User: The target is a DUF2794 domain-containing protein from Alphaproteobacteria.

Target sequence: MAENTHRITPPEPRIAFHKTELQPILDVYGRLVMAGKARDYAIGMHKDVAIFAIFRRHAENPTWRIEKQPHLANMQGQYVVYGQAGQVLRRGRELAQVLRVFDRSRFRVIE

Starting minibinder: SVLAVLDGRLYRAELVDMPDSSGRIGPEIKFRLISDNADPGIPSVPPFDAIEELAPLIEARRRAR

Folding the sequences together gives this model.
Amino acid sequence: MAENTHRITPPEPRIAFHKTELQPILDVYGRLVMAGKARDYAIGMHKDVAIFAIFRRHAENPTWRIEKQPHLANMQGQYVVYGQAGQVLRRGRELAQVLRVFDRSRFRVIE
Amino acid sequence: SVLAVLDGRLYRAELVDMPDSSGRIGPEIKFRLISDNADPGIPSVPPFDAIEELAPLIEARRRAR
């Protein structure tokens, strides 16, 4: 009875990064940690978006937030990186291209 | 909470509530860095496995609200 009750309350659809998406994101995160630009990270599975947030030392708010927004996949692109002030740093349809915003350590928000 | 190892670093995985880009508060799994050098005796667990271990807790938290 309890297991059937548990199954009849299916979770609302949640948007999550797939493992094949998470791996390149984690590679970027790892490089940022090696460079001293990141410490913690968070993964969110919300109704409309998937989130990977990157935090500096002692920060309560993310320095970067990587999101997947499937409703924009056929428009400006479903992948986006936000900066600390909530500004769009890069958006696109290909995750690898969007993640290039982290290349060469030319970020406006560092340390 | 759940321990995870990524690239030789030890993390504690915790459930938190955070806003998304739309301002909506939702559950997130935060991986808080504990140590730059994971103890070799601690099994290496990819973040994906830590997420799966936390998924029932996320579901239970959602139902409680």

Advisor: All structures and binding outcomes here are computed, and none is measured.

User: What happens with methionine in place of the binder's Phe31?

Advisor: The mutant is predicted to bind far worse and is dropped. Phe31, on the third strand, makes a backbone hydrogen bond with the target's Tyr41 and rests against Tyr41 and Ile43. With methionine, no reliable complex emerges, suggesting that a flexible chain cannot replace the flat ring.

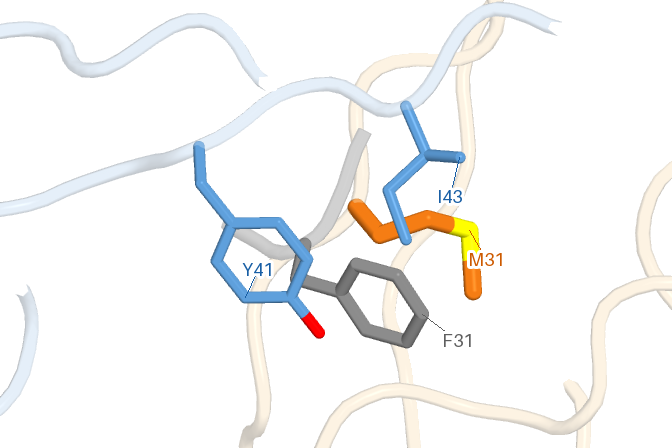
Methionine in place of Phe31 near the target's Tyr41 and Ile43, with the old side chain gray, the new one orange and target residues blue. Dashes in these pictures mark polar contacts in a single prediction; the text follows the consensus of the predictions, so the two can differ.

User: And aspartate in place of Glu28, on the same strand?

Advisor: Computed binding goes up, making this the best design so far. Glutamate lies against the target's Ile43 and Gly44, whereas aspartate touches Gly44 and hydrogen-bonds to His46. That bond may help, but other contacts change too: the binder's Met18 trades the target's Phe55 for Ala42, His46 and Ile51, and its Ser21 releases the target's Glu67.

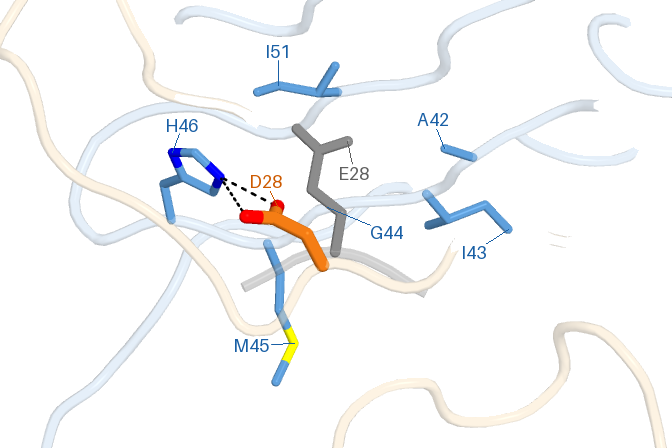
Aspartate in place of Glu28, with target residues Ala42 to His46 and Ile51.

User: What about asparagine in place of the binder's Ile51?

Advisor: The modelled interaction gets much weaker, so isoleucine stays. From the helix, it covers the target's Ile43, Gly44 and Met45, while the mutant has no dependable placement. A polar amide probably suits this greasy patch poorly.

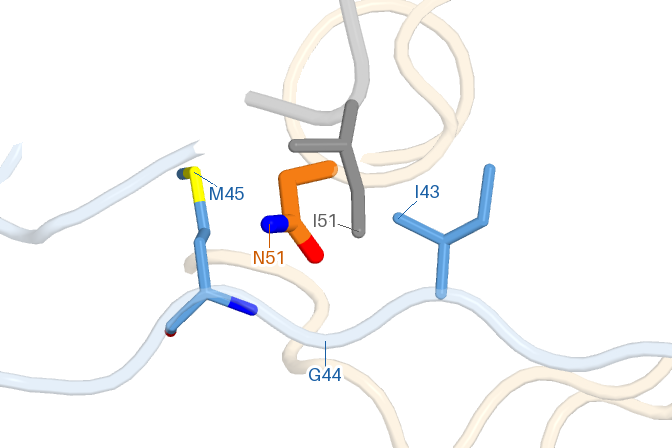
Asparagine in place of the binder's Ile51, overlaid on the earlier pose with the target's Ile43, Gly44 and Met45.

User: Tryptophan in place of Ala60, further along the helix?

Advisor: This is a far poorer predicted binder and is set aside. Ala60 has no lasting target contact, yet the mutant's binding mode becomes uncertain. The contacts don't explain this, though the bulk might disturb the fold or docking.

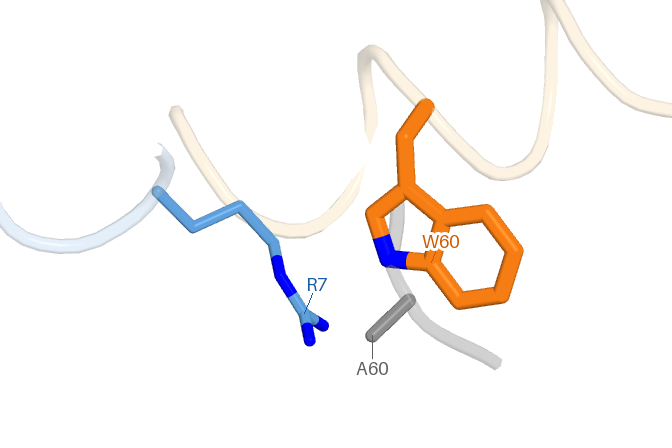
Tryptophan in place of Ala60, overlaid on the earlier pose with the target's Arg7.

User: How about valine in place of Ile29 with leucine in place of Lys30?

Advisor: Computed binding falls steeply, and neither is kept. Ile29 pairs its backbone with the target's Ile43, and Lys30 lies against Asp40, Ala42 and Phe55. The mutant cannot be placed reliably. Leucine removes a positive charge beside Asp40 and valine trims hydrophobic bulk, so either could be responsible.

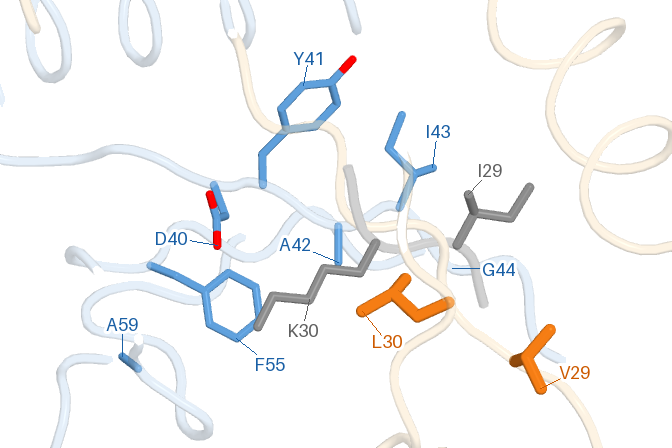
Valine in place of Ile29 and leucine in place of Lys30, overlaid on the earlier pose with the target's Asp40 to Gly44, Phe55 and Ala59.

User: What does aspartate in place of Pro46 do?

Advisor: It is predicted to bind better and joins Asp28 in the best design so far. Neither residue at this loop position steadily touches the target. The pose shifts, and the binder's Met18, Arg24 and Gly26 lose backbone hydrogen bonds to the target's His46, which doesn't explain a gain. Aspartate can stabilize the start of a helix, so the benefit may be indirect.

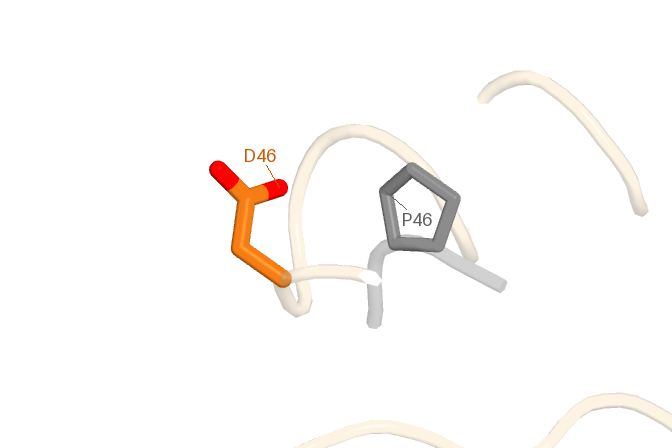
Aspartate in place of Pro46, with no target residue near enough to draw.

User: Serine in place of Gly26?

Advisor: Computed binding is about the same, so it isn't adopted. On the third strand, glycine only grazes the target's His46. Serine meets it more fully and the binder's Asp28 reaches Ile43, apparently to little effect.

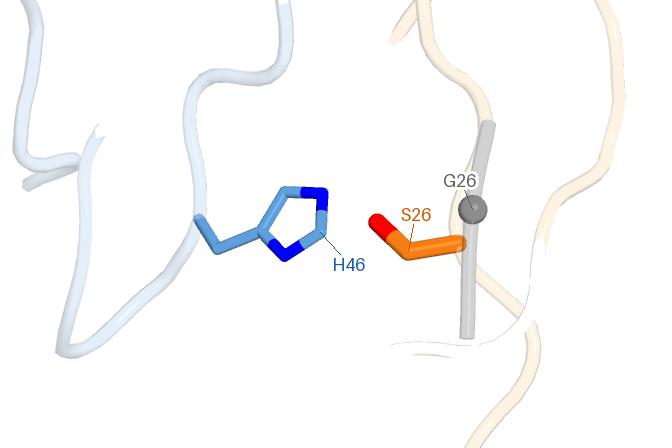
Serine in place of Gly26 beside the target's His46.

User: And arginine in place of Glu53?

Advisor: The modelled interaction hardly changes, and glutamate stays. Neither side chain at this helix position engages the target, which probably explains why reversing the charge matters little.

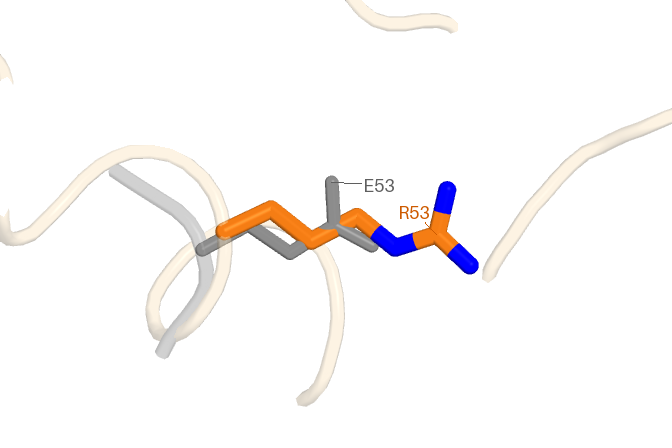
Arginine in place of Glu53, with no target residue within drawing range.

User: What about serine in place of Gly26 with glutamine in place of Asp28?

Advisor: The pair makes a better predicted binder, and both enter the best design so far. Ser26 takes over the hydrogen bond to the target's His46, while Gln28 lies along Gly44 and His46. The binder's Pro47 gains the target's Leu26, and its Ala55 replaces its Ile51 against Met45. Since serine alone makes little difference, the gain seems to need glutamine, by itself or in partnership.

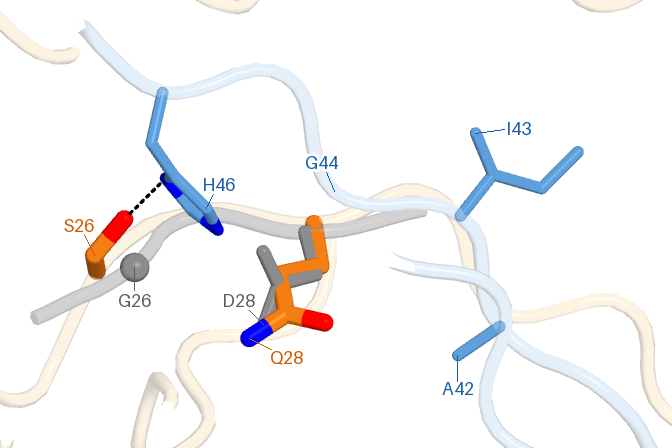
Serine in place of Gly26 and glutamine in place of Asp28, with the target's Ala42, Ile43, Gly44 and His46.

User: Asparagine in place of Arg63?

Advisor: Computed binding holds roughly level, and arginine remains. Near the helix's end, it hydrogen-bonds to the backbone of the target's Thr9. Asparagine loses that bond, which therefore looks dispensable.

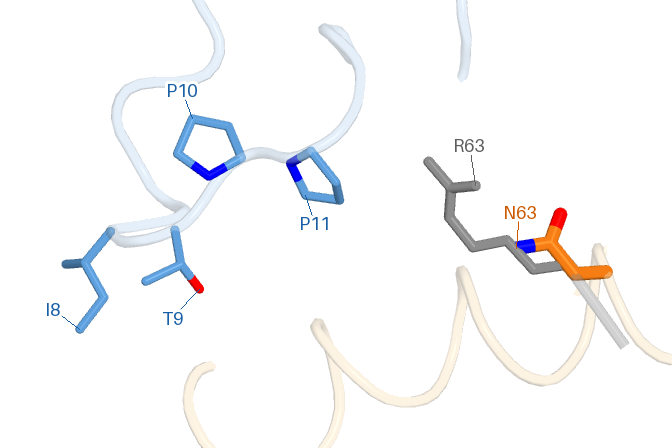
Asparagine in place of Arg63 near target residues Ile8 to Pro11.

User: How does phenylalanine in place of Pro47 fare?

Advisor: It is predicted to bind worse, so proline stays. Proline, early in the helix, touches the target's Leu26, and the ring adds Tyr41 and Ile43. However, the binder's Phe48 loses the target's Gln23 and Leu26, and its Lys30 moves from Asp40 to Ala42. The larger residue may displace a well-seated neighbor.

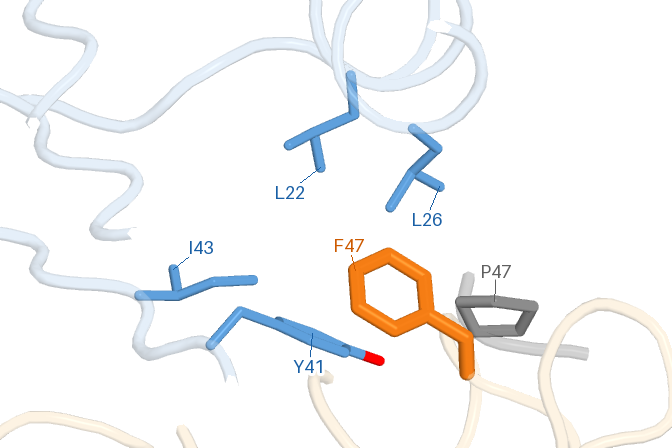
Phenylalanine in place of Pro47, with the target's Leu22, Leu26, Tyr41 and Ile43.

User: Alanine in place of Ile58?

Advisor: The modelled interaction is essentially unchanged, and the mutation isn't kept. This helix residue only brushes the target's Met45. Alanine gives that up, but the binder's Ile51 regains Met45, perhaps compensating.

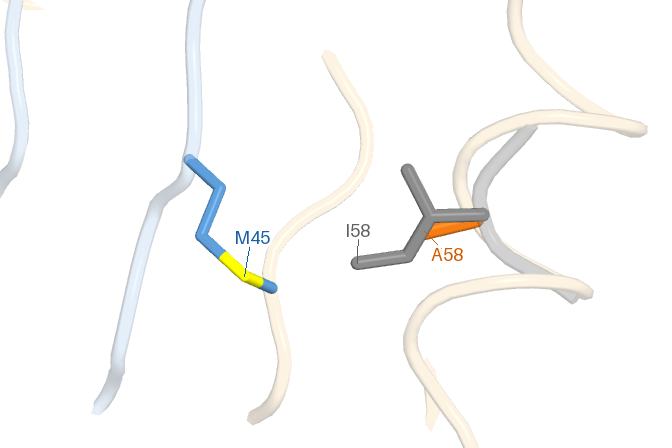
Alanine in place of Ile58 near the target's Met45.

User: What about tryptophan in place of Gln28 with glutamate in place of Leu57?

Advisor: Computed binding barely moves, so neither goes forward. Tryptophan keeps the target's Gly44 and His46 and spreads onto its Ala42, Ile43, Ile51 and Ala53. Helix position 57 stays clear of the target. The extra coverage may be offset by losses, including Ser26's hydrogen bond to the target's His46 and Ala55's contact with Met45.

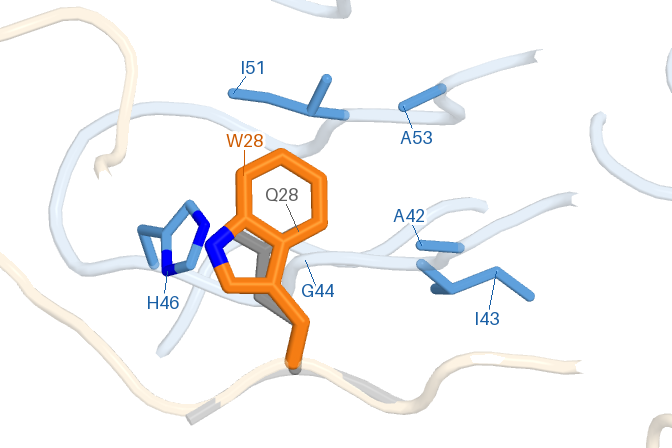
Tryptophan in place of Gln28, with the target's Ala42, Ile43, Gly44, His46, Ile51 and Ala53.

User: And leucine in place of Phe31?

Advisor: The modelled interaction gets far weaker, and phenylalanine stays. Leucine preserves the backbone bond and side-chain contact with the target's Tyr41 but loses Ile43. Together with the methionine result, this suggests that hydrophobicity alone is insufficient and the ring's shape matters.

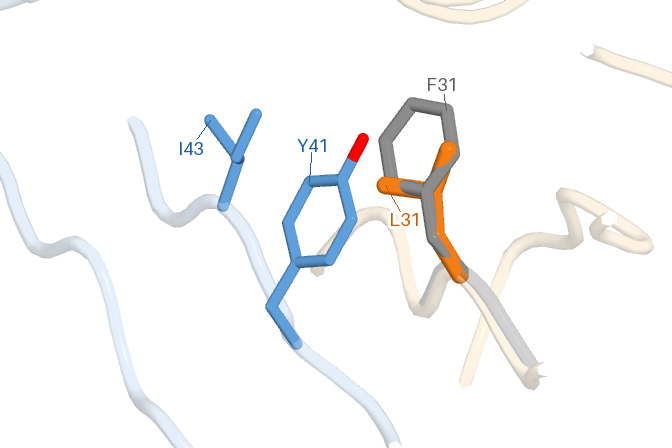
Leucine in place of Phe31 beside the target's Tyr41 and Ile43.

User: Lysine in place of Arg9 with asparagine in place of Pro27?

Advisor: This mutant is a poorer predicted binder and is discarded. On the second strand, lysine meets the target's Val33 as arginine does, and asparagine skims His46 as proline does. The binder's Arg62 gains a salt bridge to the target's Glu12 but loses its bond to Met45's backbone. Losing proline's rigidity might matter, though neither mutation can be singled out.

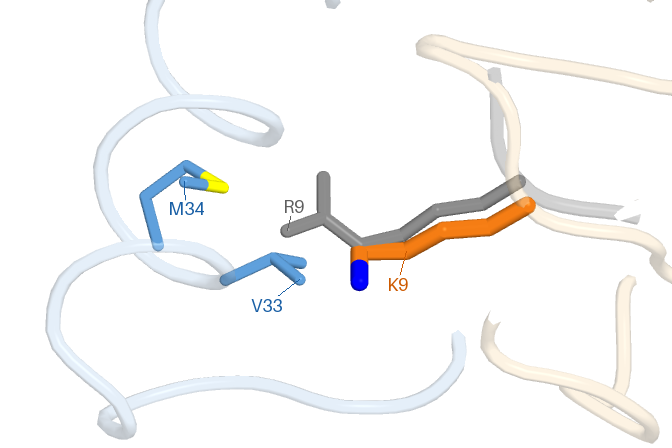
Lysine in place of Arg9 near the target's Val33 and Met34.

User: Methionine in place of Arg9?

Advisor: It is predicted to bind about equally well, so arginine remains. Methionine keeps the target's Val33 and adds Met34, suggesting that this contact needs no positive charge.

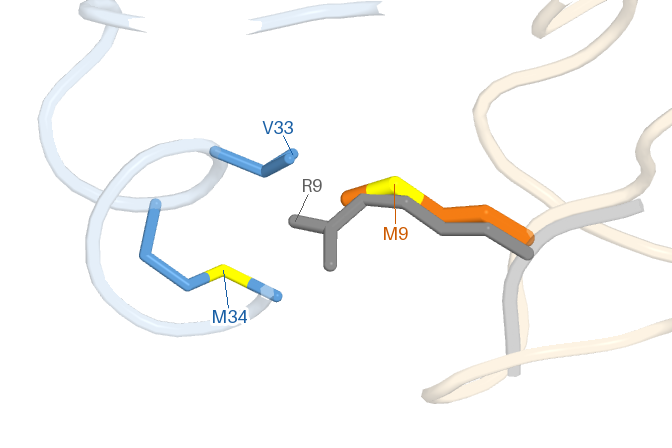
Methionine in place of Arg9 near the target's Val33 and Met34.

User: What about glutamine in place of Asp7 with phenylalanine in place of Gln28?

Advisor: Computed binding stays similar, and neither is retained. In its loop, Asp7 grazes the target's Gly30, and glutamine adds only faint contact with Leu26 and Asp27. Phe28 extends onto the target's Ala42, Ile43 and Ile51, but the binder's Asp20 contact and Ser26 hydrogen bond with His46 disappear. As with tryptophan, gains and losses may cancel.

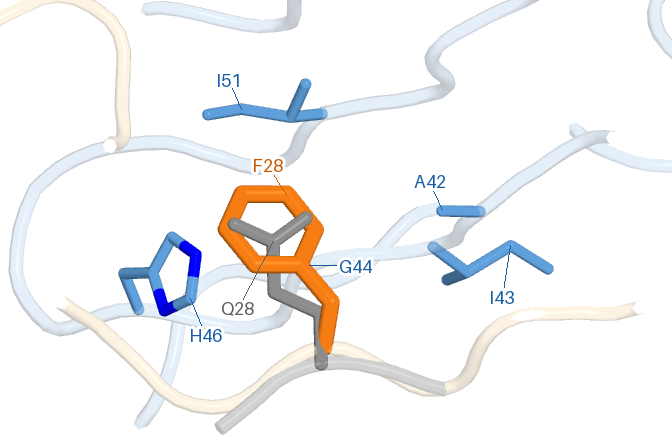
Phenylalanine in place of Gln28, with the target's Ala42, Ile43, Gly44, His46 and Ile51.

User: Which design is best overall?

Advisor: The one carrying Ser26, Gln28 and Asp46, which is predicted to bind far better than the start, in a confidently modelled complex.

Its sequence: SVLAVLDGRLYRAELVDMPDSSGRISPQIKFRLISDNADPGIPSVDPFDAIEELAPLIEARRRAR

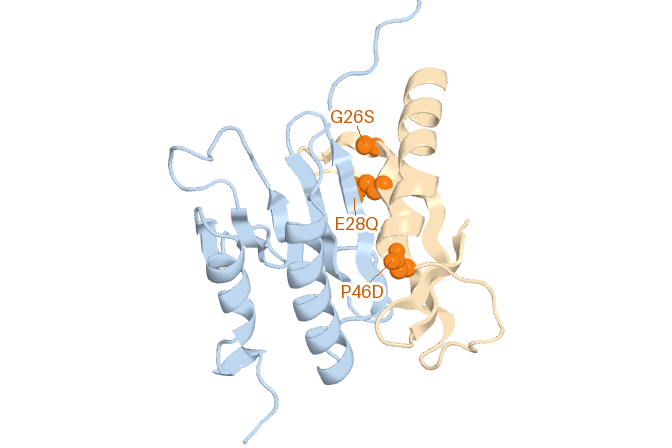
The final complex, with the target pale blue, the binder pale orange and side chains that differ from the start as orange spheres.

User: What does this target want from a binder?

Advisor: The predictions favor a strand that pairs with the target's Tyr41 and Ile43 through the backbones of binder residues 31 and 29. They favor an aromatic ring at 31 and a hydrophobic side chain at binder position 51, both against the target's Ile43. Compact Pro47 lets Phe48 lie along the target's helix from Lys19 to Leu26. Polar Ser26 and Gln28 together suit the target's His46, and aspartate is preferred to proline at binder position 46. Tyr11's hydrogen bond to the target's Tyr29 persists, though its importance is untested.

The predictions argue against methionine or leucine at binder position 31, asparagine at 51, large rings at 47 or 60, and the pairs Val29 with Leu30 and Lys9 with Asn27. Positions 53, 58 and 63 tolerate the changes tried, while mutants with an aromatic ring at 28 cover more surface without a predicted gain.